Q: The target is human serine/threonine/tyrosine-interacting protein: MEDVKLEFPSLPQCKEDAEEWTYPMRREMQEILPGLFLGPYSSAMKSKLPVLQKHGITHIICIRQNIEANFIKPNFQQLFRYLVLDIADNPVENIIRFFPMTKEFIDGSLQMGGKVLVHGNAGISRSAAFVIAYIMETFGMKYRDAFAYVQERRFCINPNAGFVHQLQEYEAIYLAKLTIQMMSPLQIERSLSVHSGTTGSLKRTHEEEDDFGTMQVATAQNG

The starting minibinder is: MTEEEREEEAAYDKAFERLLNMLDNPDNVSNDEVDALLADIRKFPPEIREQAKVLFMELLYYDAALGPTRSLRRLVRRFVEGFRQ

The predicted pose of the binder on its target:
Amino acid sequence: MEDVKLEFPSLPQCKEDAEEWTYPMRREMQEILPGLFLGPYSSAMKSKLPVLQKHGITHIICIRQNIEANFIKPNFQQLFRYLVLDIADNPVENIIRFFPMTKEFIDGSLQMGGKVLVHGNAGISRSAAFVIAYIMETFGMKYRDAFAYVQERRFCINPNAGFVHQLQEYEAIYLAKLTIQMMSPLQIERSLSVHSGTTGSLKRTHEEEDDFGTMQVATAQNG
Amino acid sequence: MTEEEREEEAAYDKAFERLLNMLDNPDNVSNDEVDALLADIRKFPPEIREQAKVLFMELLYYDAALGPTRSLRRLVRRFVEGFRQ
């Protein structure tokens, strides 16, 4: 059996200041990773443009329900790149299906030297779940460890129980996705030594690759 | 958009900011100020009142559960009672 070994980057060192959490900080955004911020909608309201610019925000993930749209708005679409997600803070809400999209959005921003704010309403459940998911996949962390890492910077986070369950399931999903990506060279080698017409490797059709990482997630999420 | 739509949007933003300011500075908030905000919200169209209720109650419930001061908890109780009326 060939061993596929996944390699993950080390967690970046956080700020050296050991600022202790105070309750008023719940209204602010906090930097969880270099360039990745987590906060409430109040940190993305129109009056906060100077704060967002001071921190160098270039991208915002706005997580709200469509029935919240008259209050929670993408206020700076002319200045920042937005990703707006229609998600209720409800245990039965399917969030796993969005994780590839938010991962790509955050990675794209950070790779170009941008910075991302992820916010919902209170910055406690919906937005926290997506930042935790990003950290889990990016650094190969289990839910409990990723939660503790985020909570150290934003103590009030508390994803609802359904989101916690989905985050725990997500570990297996992203590991399988990454393992399959690592196997592509192996699949090519085995195709050269196998006499059948199966090149074996599933394409990005509708079996593994194109719905692959999201196929397993999307199928479960569409239930 | 239309000037009417801009004015409505500004009113909704102002109501949200008024709530946040009160929750962040609860020691200096009178019952009259709470009642005035509630009265302004009651003037919104019915669907907007429901959006405000959903969003504001989320913030209020977290502050009721986690808020460290008596003044904050008293303020939250008055808002919650007002939304139930």
């Amino acid at each position: 059996m060939e061993d596929v070994k996944l390699e993950f980057p080390s967690l970046p060192q956080c700020k050296e200041d050991a600022e202790e959490w105070t309750y008023p900080m719940r209204r602010e955004m906090q930097e969880i990773l270099p360039g990745l911020f987590l906060g409430p909608y109040s940190s993305a309201m129109k009056s906060k443009l100077p704060v967002l610019q001071k921190h160098g925000i270039t991208h915002i993930i706005c997580i709200r329900q469509n029935i919240e749209a008259n209050f929670i708005k993408p206020n700076f679409q002319q200045l920042f790149r937005y990703l707006v997600l229609d998600i209720a803070d409800n245990p039965v809400e399917n969030i796993i299906r969005f994780f590839p999209m938010t991962k790509e959005f955050i990675d794209g921003s950070l790779q170009m030297g941008g910075k991302v704010l992820v916010h919902g309403n209170a910055g406690i459940s919906r937005s926290a779940a997506f930042v935790i998911a990003y950290i889990m996949e990016t650094f190969g962390m289990k839910y409990r460890d990723a939660f503790a890492y985020v909570q150290e910077r934003r103590f009030c986070i508390n994803p609802n129980a359904g989101f916690v369950h989905q985050l725990q399931e997500y570990e297996a999903i992203y590991l399988a996705k990454l393992t399959i990506q690592m196997m592509s060279p192996l699949q090519i080698e085995r195709s050269l030594s196998v006499h059948s017409g199966t090149t074996g490797s599933l394409k990005r059709t509708h079996e593994e690759e194109d719905d692959f990482g999201t196929m397993q997630v999307a199928t479960a999420q569409n239930g | 958009m239309t000037e009417e739509e801009r004015e409505e949007e500004a009113a909704y933003d102002k109501a949200f900011e008024r709530l946040l300011n009160m929750l962040d500075n609860p020691d200096n908030v009178s019952n009259d100020e709470v009642d005035a905000l509630l009265a302004d919200i009651r003037k919104f169209p019915p669907e907007i009142r429901e959006q405000a209720k959903v969003l504001f109650m989320e913030l209020l419930y977290y502050d009721a559960a986690l808020g460290p001061t008596r003044s904050l908890r008293r303020l939250v109780r008055r808002f919650v009672e007002g939304f139930r009326q």

All structures and effects on binding here are predictions, and none of these binders has been made or assayed.

What happens with p.Val54Asn, p.Asp63Phe and p.Pro68Tyr in the binder?

A: This variant is expected to reduce affinity greatly, so the starting design remains the baseline. Asp63, in binder helix 3, forms salt bridges with target Arg26 and Arg27 and a hydrogen bond to Tyr23. Phenylalanine lies against the same region but supplies neither interaction. In the following loop, Tyr68 loses proline's contact with target Tyr23, while position 54 has no steady partner either way. Removing an acid beside arginines is a likely cost, though the swaps aren't separated.

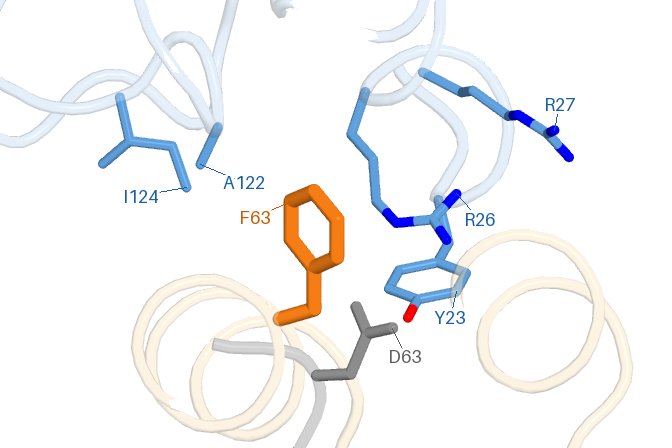
The swap p.Asp63Phe is shown with the old side chain gray, the new one orange, and target residues including Tyr23, Arg26 and Arg27 blue. Dashes in these pictures mark polar contacts in a single prediction; the discussion ignores those that don't recur across predictions.

Q: What about p.Asp13Val, p.Leu20His and p.Asp63Val?

A: A large reduction in affinity is expected, and the baseline stays. In binder helix 1, Asp13 pairs with target Lys46 and Lys73, and Leu20 rests against target Arg27 and Ser42. The variant can't be placed reliably on the target, so its contacts are unknown. Losing the salt bridges of both Asp13 and Asp63 is a plausible cause.

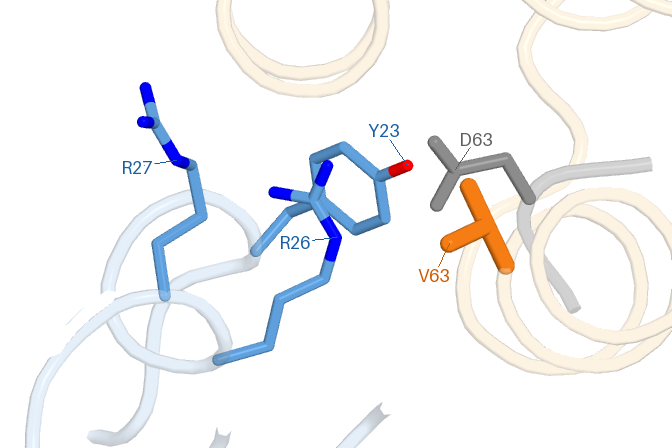
The swap p.Asp63Val appears beside target Tyr23, Arg26 and Arg27.

Q: How do p.Glu9His and p.Gln51Trp fare?

A: Predicted affinity is about the same, and neither is kept. In helix 1, His9 trades glutamate's salt bridge with target Lys46 for a hydrogen bond to target Asn70. In helix 3, Trp51 still touches target Ile67 but gives up glutamine's hydrogen bonding to Asn70 and contact with Phe71. New contacts from binder Tyr12 and Phe44 may compensate.

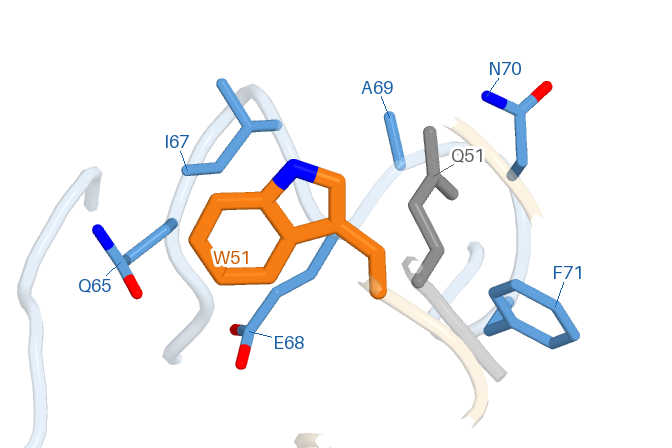
Target Ile67, Asn70 and Phe71 are among the residues around p.Gln51Trp.

Q: And p.Ile48Val with p.Tyr62Lys, both in helix 3?

A: The pair is expected to enhance affinity and becomes the baseline. Val48 meets target Asn70 and Phe71, as isoleucine does. Lys62 loses tyrosine's contact with target Ala122, stays against Ile124 and adds a salt bridge to Asp89. A positive charge suits that acidic neighbor, but this variant can't assign the gain to either swap.

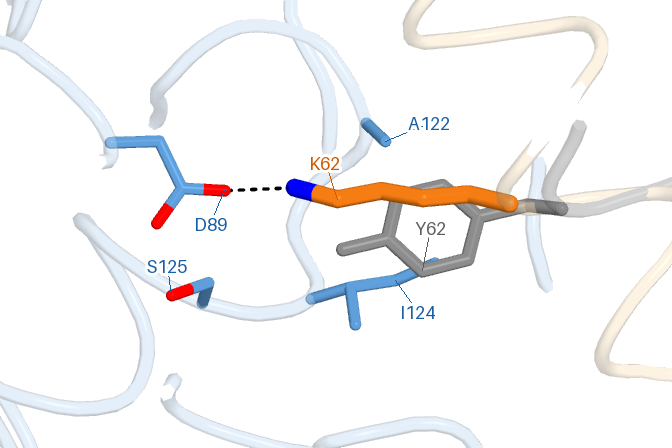
The swap p.Tyr62Lys is drawn with target Asp89, Ala122 and Ile124.

Q: What comes of p.Lys14Ser, p.Phe16Leu and p.Val48Ile?

A: Affinity is expected to hold roughly steady, so the baseline stands. In helix 1, position 14 has no lasting target contact with either residue. Leu16 keeps phenylalanine's hydrophobic contacts with target Tyr41 and Met45 but no longer reaches Phe71. Ile48 has the same partners as valine.

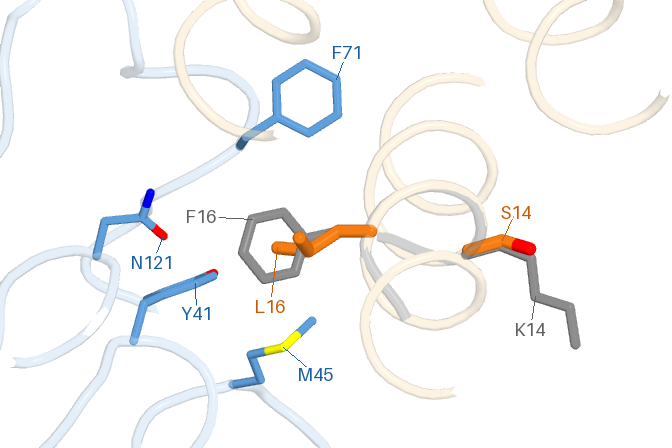
The swaps p.Phe16Leu and p.Lys14Ser appear with target Tyr41, Met45, Phe71 and Asn121.

Q: What about p.Phe16Tyr, p.Asp27Ala and p.Gly67Lys?

A: Together they are expected to enhance affinity, and all three enter the baseline. Tyr16 retains the ring's contacts, adds target Ile72 and hydrogen-bonds to target Asn121, presumably through its hydroxyl. In the binder's loops, Lys67 reaches target Tyr23, which glycine doesn't, while position 27 has no steady contact before or after. Positions 16 and 67 are plausible contributors, though neither is isolated.

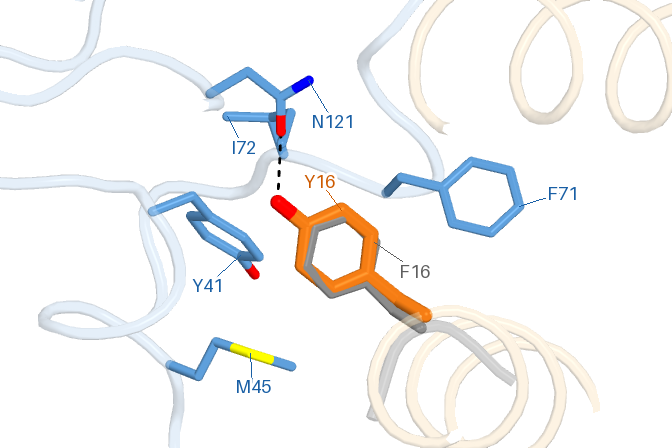
Target Tyr41, Met45, Phe71, Ile72 and Asn121 surround p.Phe16Tyr.

Q: What does p.Lys67Ile do alone?

A: It is expected to reduce affinity slightly, so lysine stays. Both side chains lean on target Tyr23, and binder Leu23 and Asp63 even gain contacts. The contacts don't explain the dip.

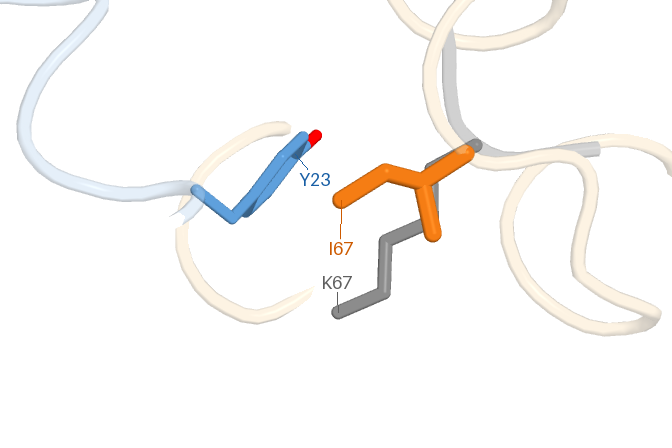
The swap p.Lys67Ile is shown beside target Tyr23.

Q: How about p.Tyr12Ala, p.Leu55Val and p.Lys62Tyr?

A: Little change in affinity is predicted, and the set isn't adopted. In helix 1, the small Ala12 keeps target Phe71 but loses Asn70. In helix 3, Val55 no longer rests against target Asn121, although the backbone hydrogen bond survives. Tyr62 replaces the salt bridge to target Asp89 with a hydrogen bond. Small gains and losses could be cancelling.

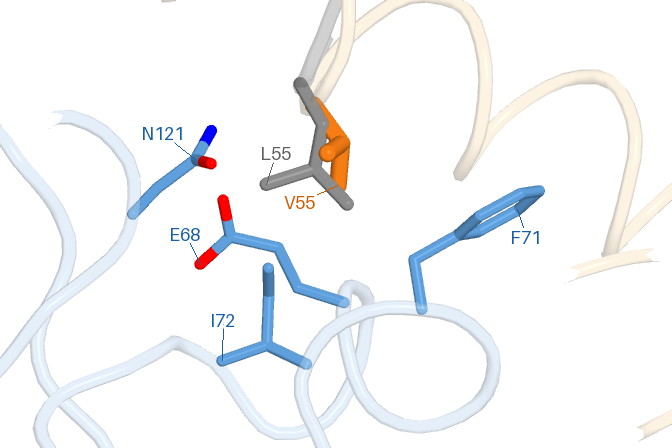
The swap p.Leu55Val appears with target Glu68, Phe71, Ile72 and Asn121.

Q: And p.Lys67Met?

A: Expected affinity is essentially unchanged, and the baseline keeps lysine. Methionine also lies against target Tyr23, suggesting that the charge is dispensable. Given the isoleucine result, a long, unbranched chain may suit this loop slightly better than a branched one.

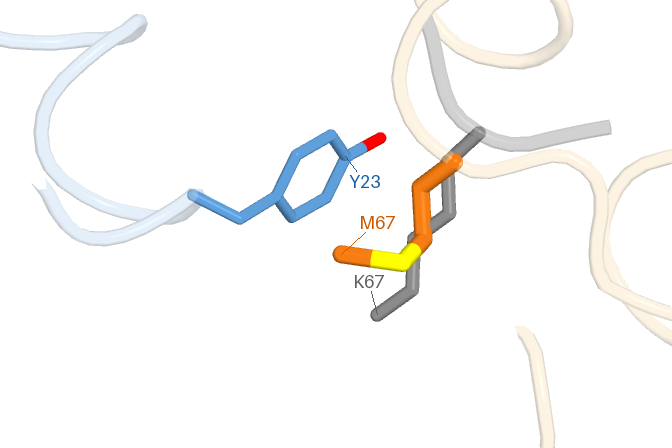
Target Tyr23 is drawn next to p.Lys67Met.

Q: What follows from p.Glu9Asp, p.Tyr16Phe and p.Gln51Phe?

A: They are expected to reduce affinity and are dropped. Asp9 keeps the salt bridge to target Lys46 and adds one to Lys73. However, Phe16 loses the hydrogen bond to target Asn121 and contact with Phe71 and Ile72. Phe51 touches only target Ile67, without glutamine's hydrogen bonds to Ile67 and Asn70. The missing polar groups probably outweigh the added salt bridge.

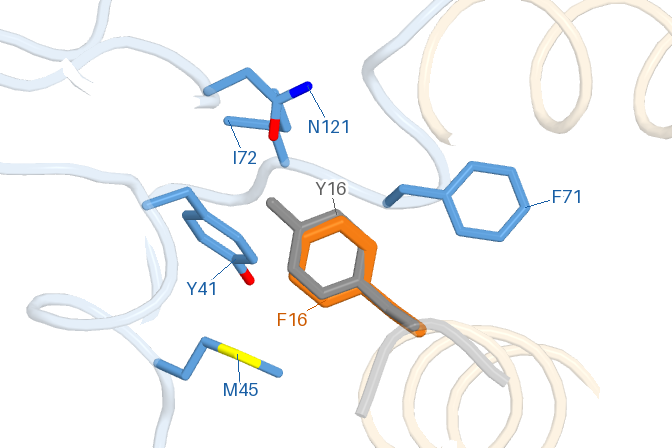
The swap p.Tyr16Phe is shown among target Tyr41, Met45, Phe71, Ile72 and Asn121.

Q: What is the effect of p.Tyr12Phe?

A: Predicted affinity stays level, so tyrosine remains. Either ring sits against target Asn70 and Phe71, which suggests that this hydroxyl adds little.

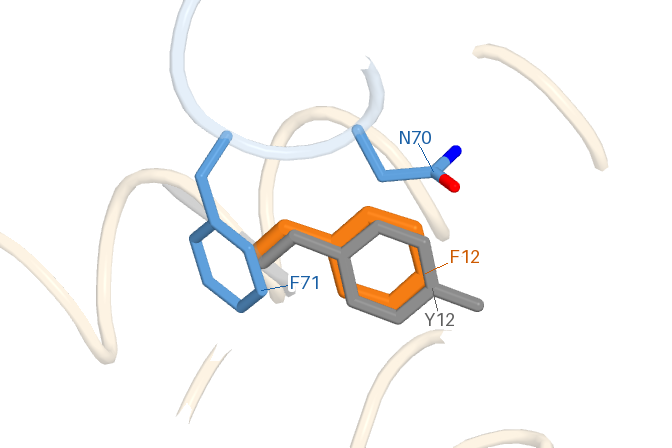
Target Asn70 and Phe71 are drawn with p.Tyr12Phe.

Q: How do p.Glu17Phe, p.Val48Ile and p.Ala52Ile fare?

A: This combination is expected to reduce affinity, leaving the baseline in place. In helix 1, Phe17 touches target Met45 as glutamate does. In helix 3, positions 48 and 52 still meet target Phe71, and Ile48 adds Asn70, but binder Tyr16 loses target Phe71 and Ile72. Since Ile48 is tolerated in an earlier variant, crowding by Ile52 is one possible reason, though Phe17 could also matter.

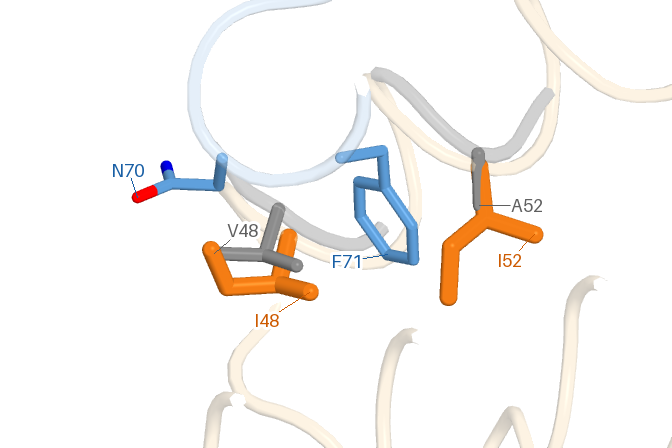
The swaps p.Val48Ile and p.Ala52Ile appear beside target Asn70 and Phe71.

Q: What about p.Thr2Ser?

A: No real shift in affinity is expected, and it isn't kept. Neither residue, near the binder's amino terminus, has a steady partner on the target.

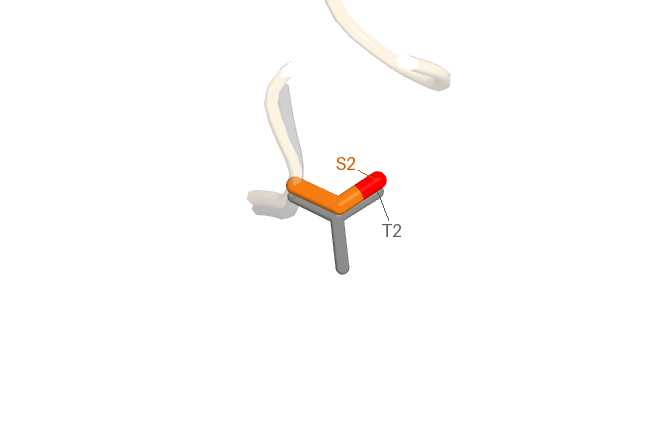
The swap p.Thr2Ser is shown with no target residue near enough to draw.

Q: And p.Lys62Tyr by itself?

A: Affinity is predicted to be much the same, so Lys62 stays. Tyrosine hydrogen-bonds to target Asp89 in place of the salt bridge, keeps Ile124 and adds Ala122. Either chemistry seems to fit, which cautions against crediting the earlier gain to lysine alone.

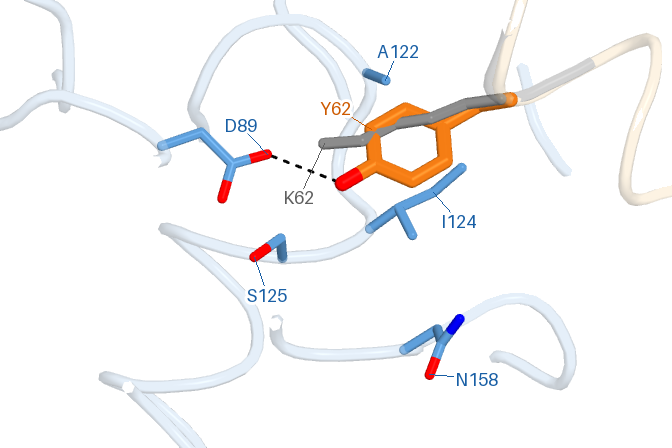
Target Asp89, Ala122 and Ile124 are among the residues around p.Lys62Tyr.

Q: What does p.Leu55Val do by itself?

A: It is expected to enhance affinity slightly and joins the baseline. Valine keeps target Glu68, Phe71 and Ile72 and the backbone hydrogen bond to Asn121, while shedding leucine's packing against Asn121. Binder Gln51 shifts a hydrogen bond from the backbone of target Ile67 to that of Ala69. Binder Val54 and Lys62 reach target Glu68 and Ala122, respectively, though Tyr16 loses target Ile72. The shorter side chain may let helix 3 settle closer.

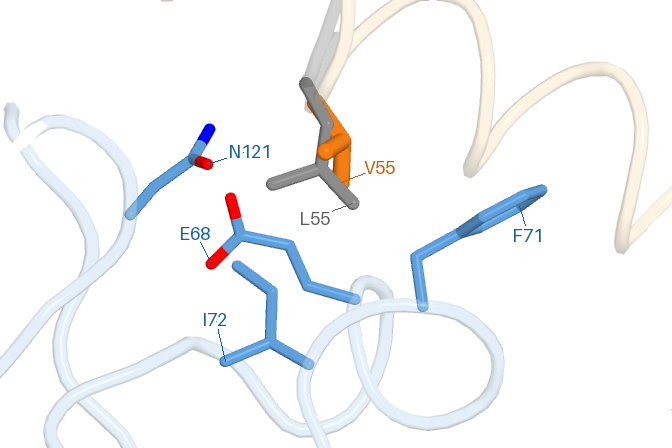
The swap p.Leu55Val is drawn among target Glu68, Phe71, Ile72 and Asn121.

Q: Which design ranks highest overall?

A: The one carrying p.Phe16Tyr, p.Asp27Ala, p.Ile48Val, p.Leu55Val, p.Tyr62Lys and p.Gly67Lys. Its interface is modelled with confidence, and together these swaps are expected to enhance affinity greatly over the start.

Its sequence is: MTEEEREEEAAYDKAYERLLNMLDNPANVSNDEVDALLADIRKFPPEVREQAKVVFMELLYKDAALKPTRSLRRLVRRFVEGFRQ

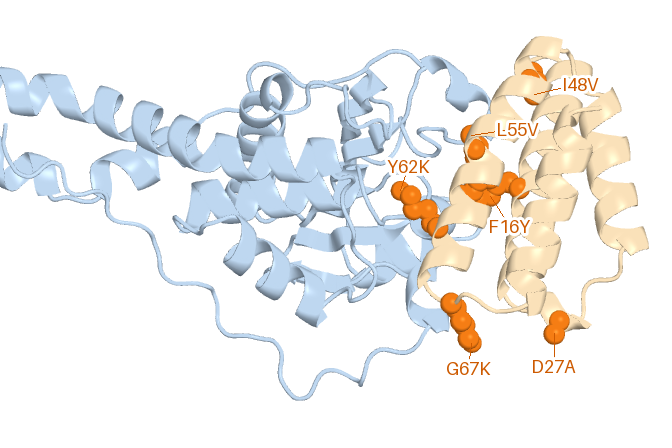
The whole final complex shows the target in pale blue, the binder in pale orange and the side chains that differ from the start as orange spheres.

Q: What does this target want from a binder?

A: The predictions favor acids facing its basic patches: binder Asp24 and Asp63 at target Arg26 and Arg27, and binder Glu9 and Asp13 at target Lys46 and Lys73. They also favor hydrophobic cover for target Phe71, with rings at binder positions 12, 16, 44 and 56 and compact side chains at 48, 52 and 55. Of the retained swaps, only the one to Val55 shows a benefit in isolation, and it is slight.

Binder Tyr16 and Gln51 supply hydrogen bonds to target Asn121 and Asn70, respectively, although some variants with other residues there hold level. Binder position 62 accepts lysine or tyrosine opposite target Asp89, and position 67 accepts lysine or methionine against target Tyr23, with isoleucine slightly behind.

The predictions argue most strongly against variants that make Asp63 hydrophobic. They also disfavor phenylalanine at both 16 and 51, and added bulk at 17, 48 and 52 together, though each of these warnings rests on combined swaps.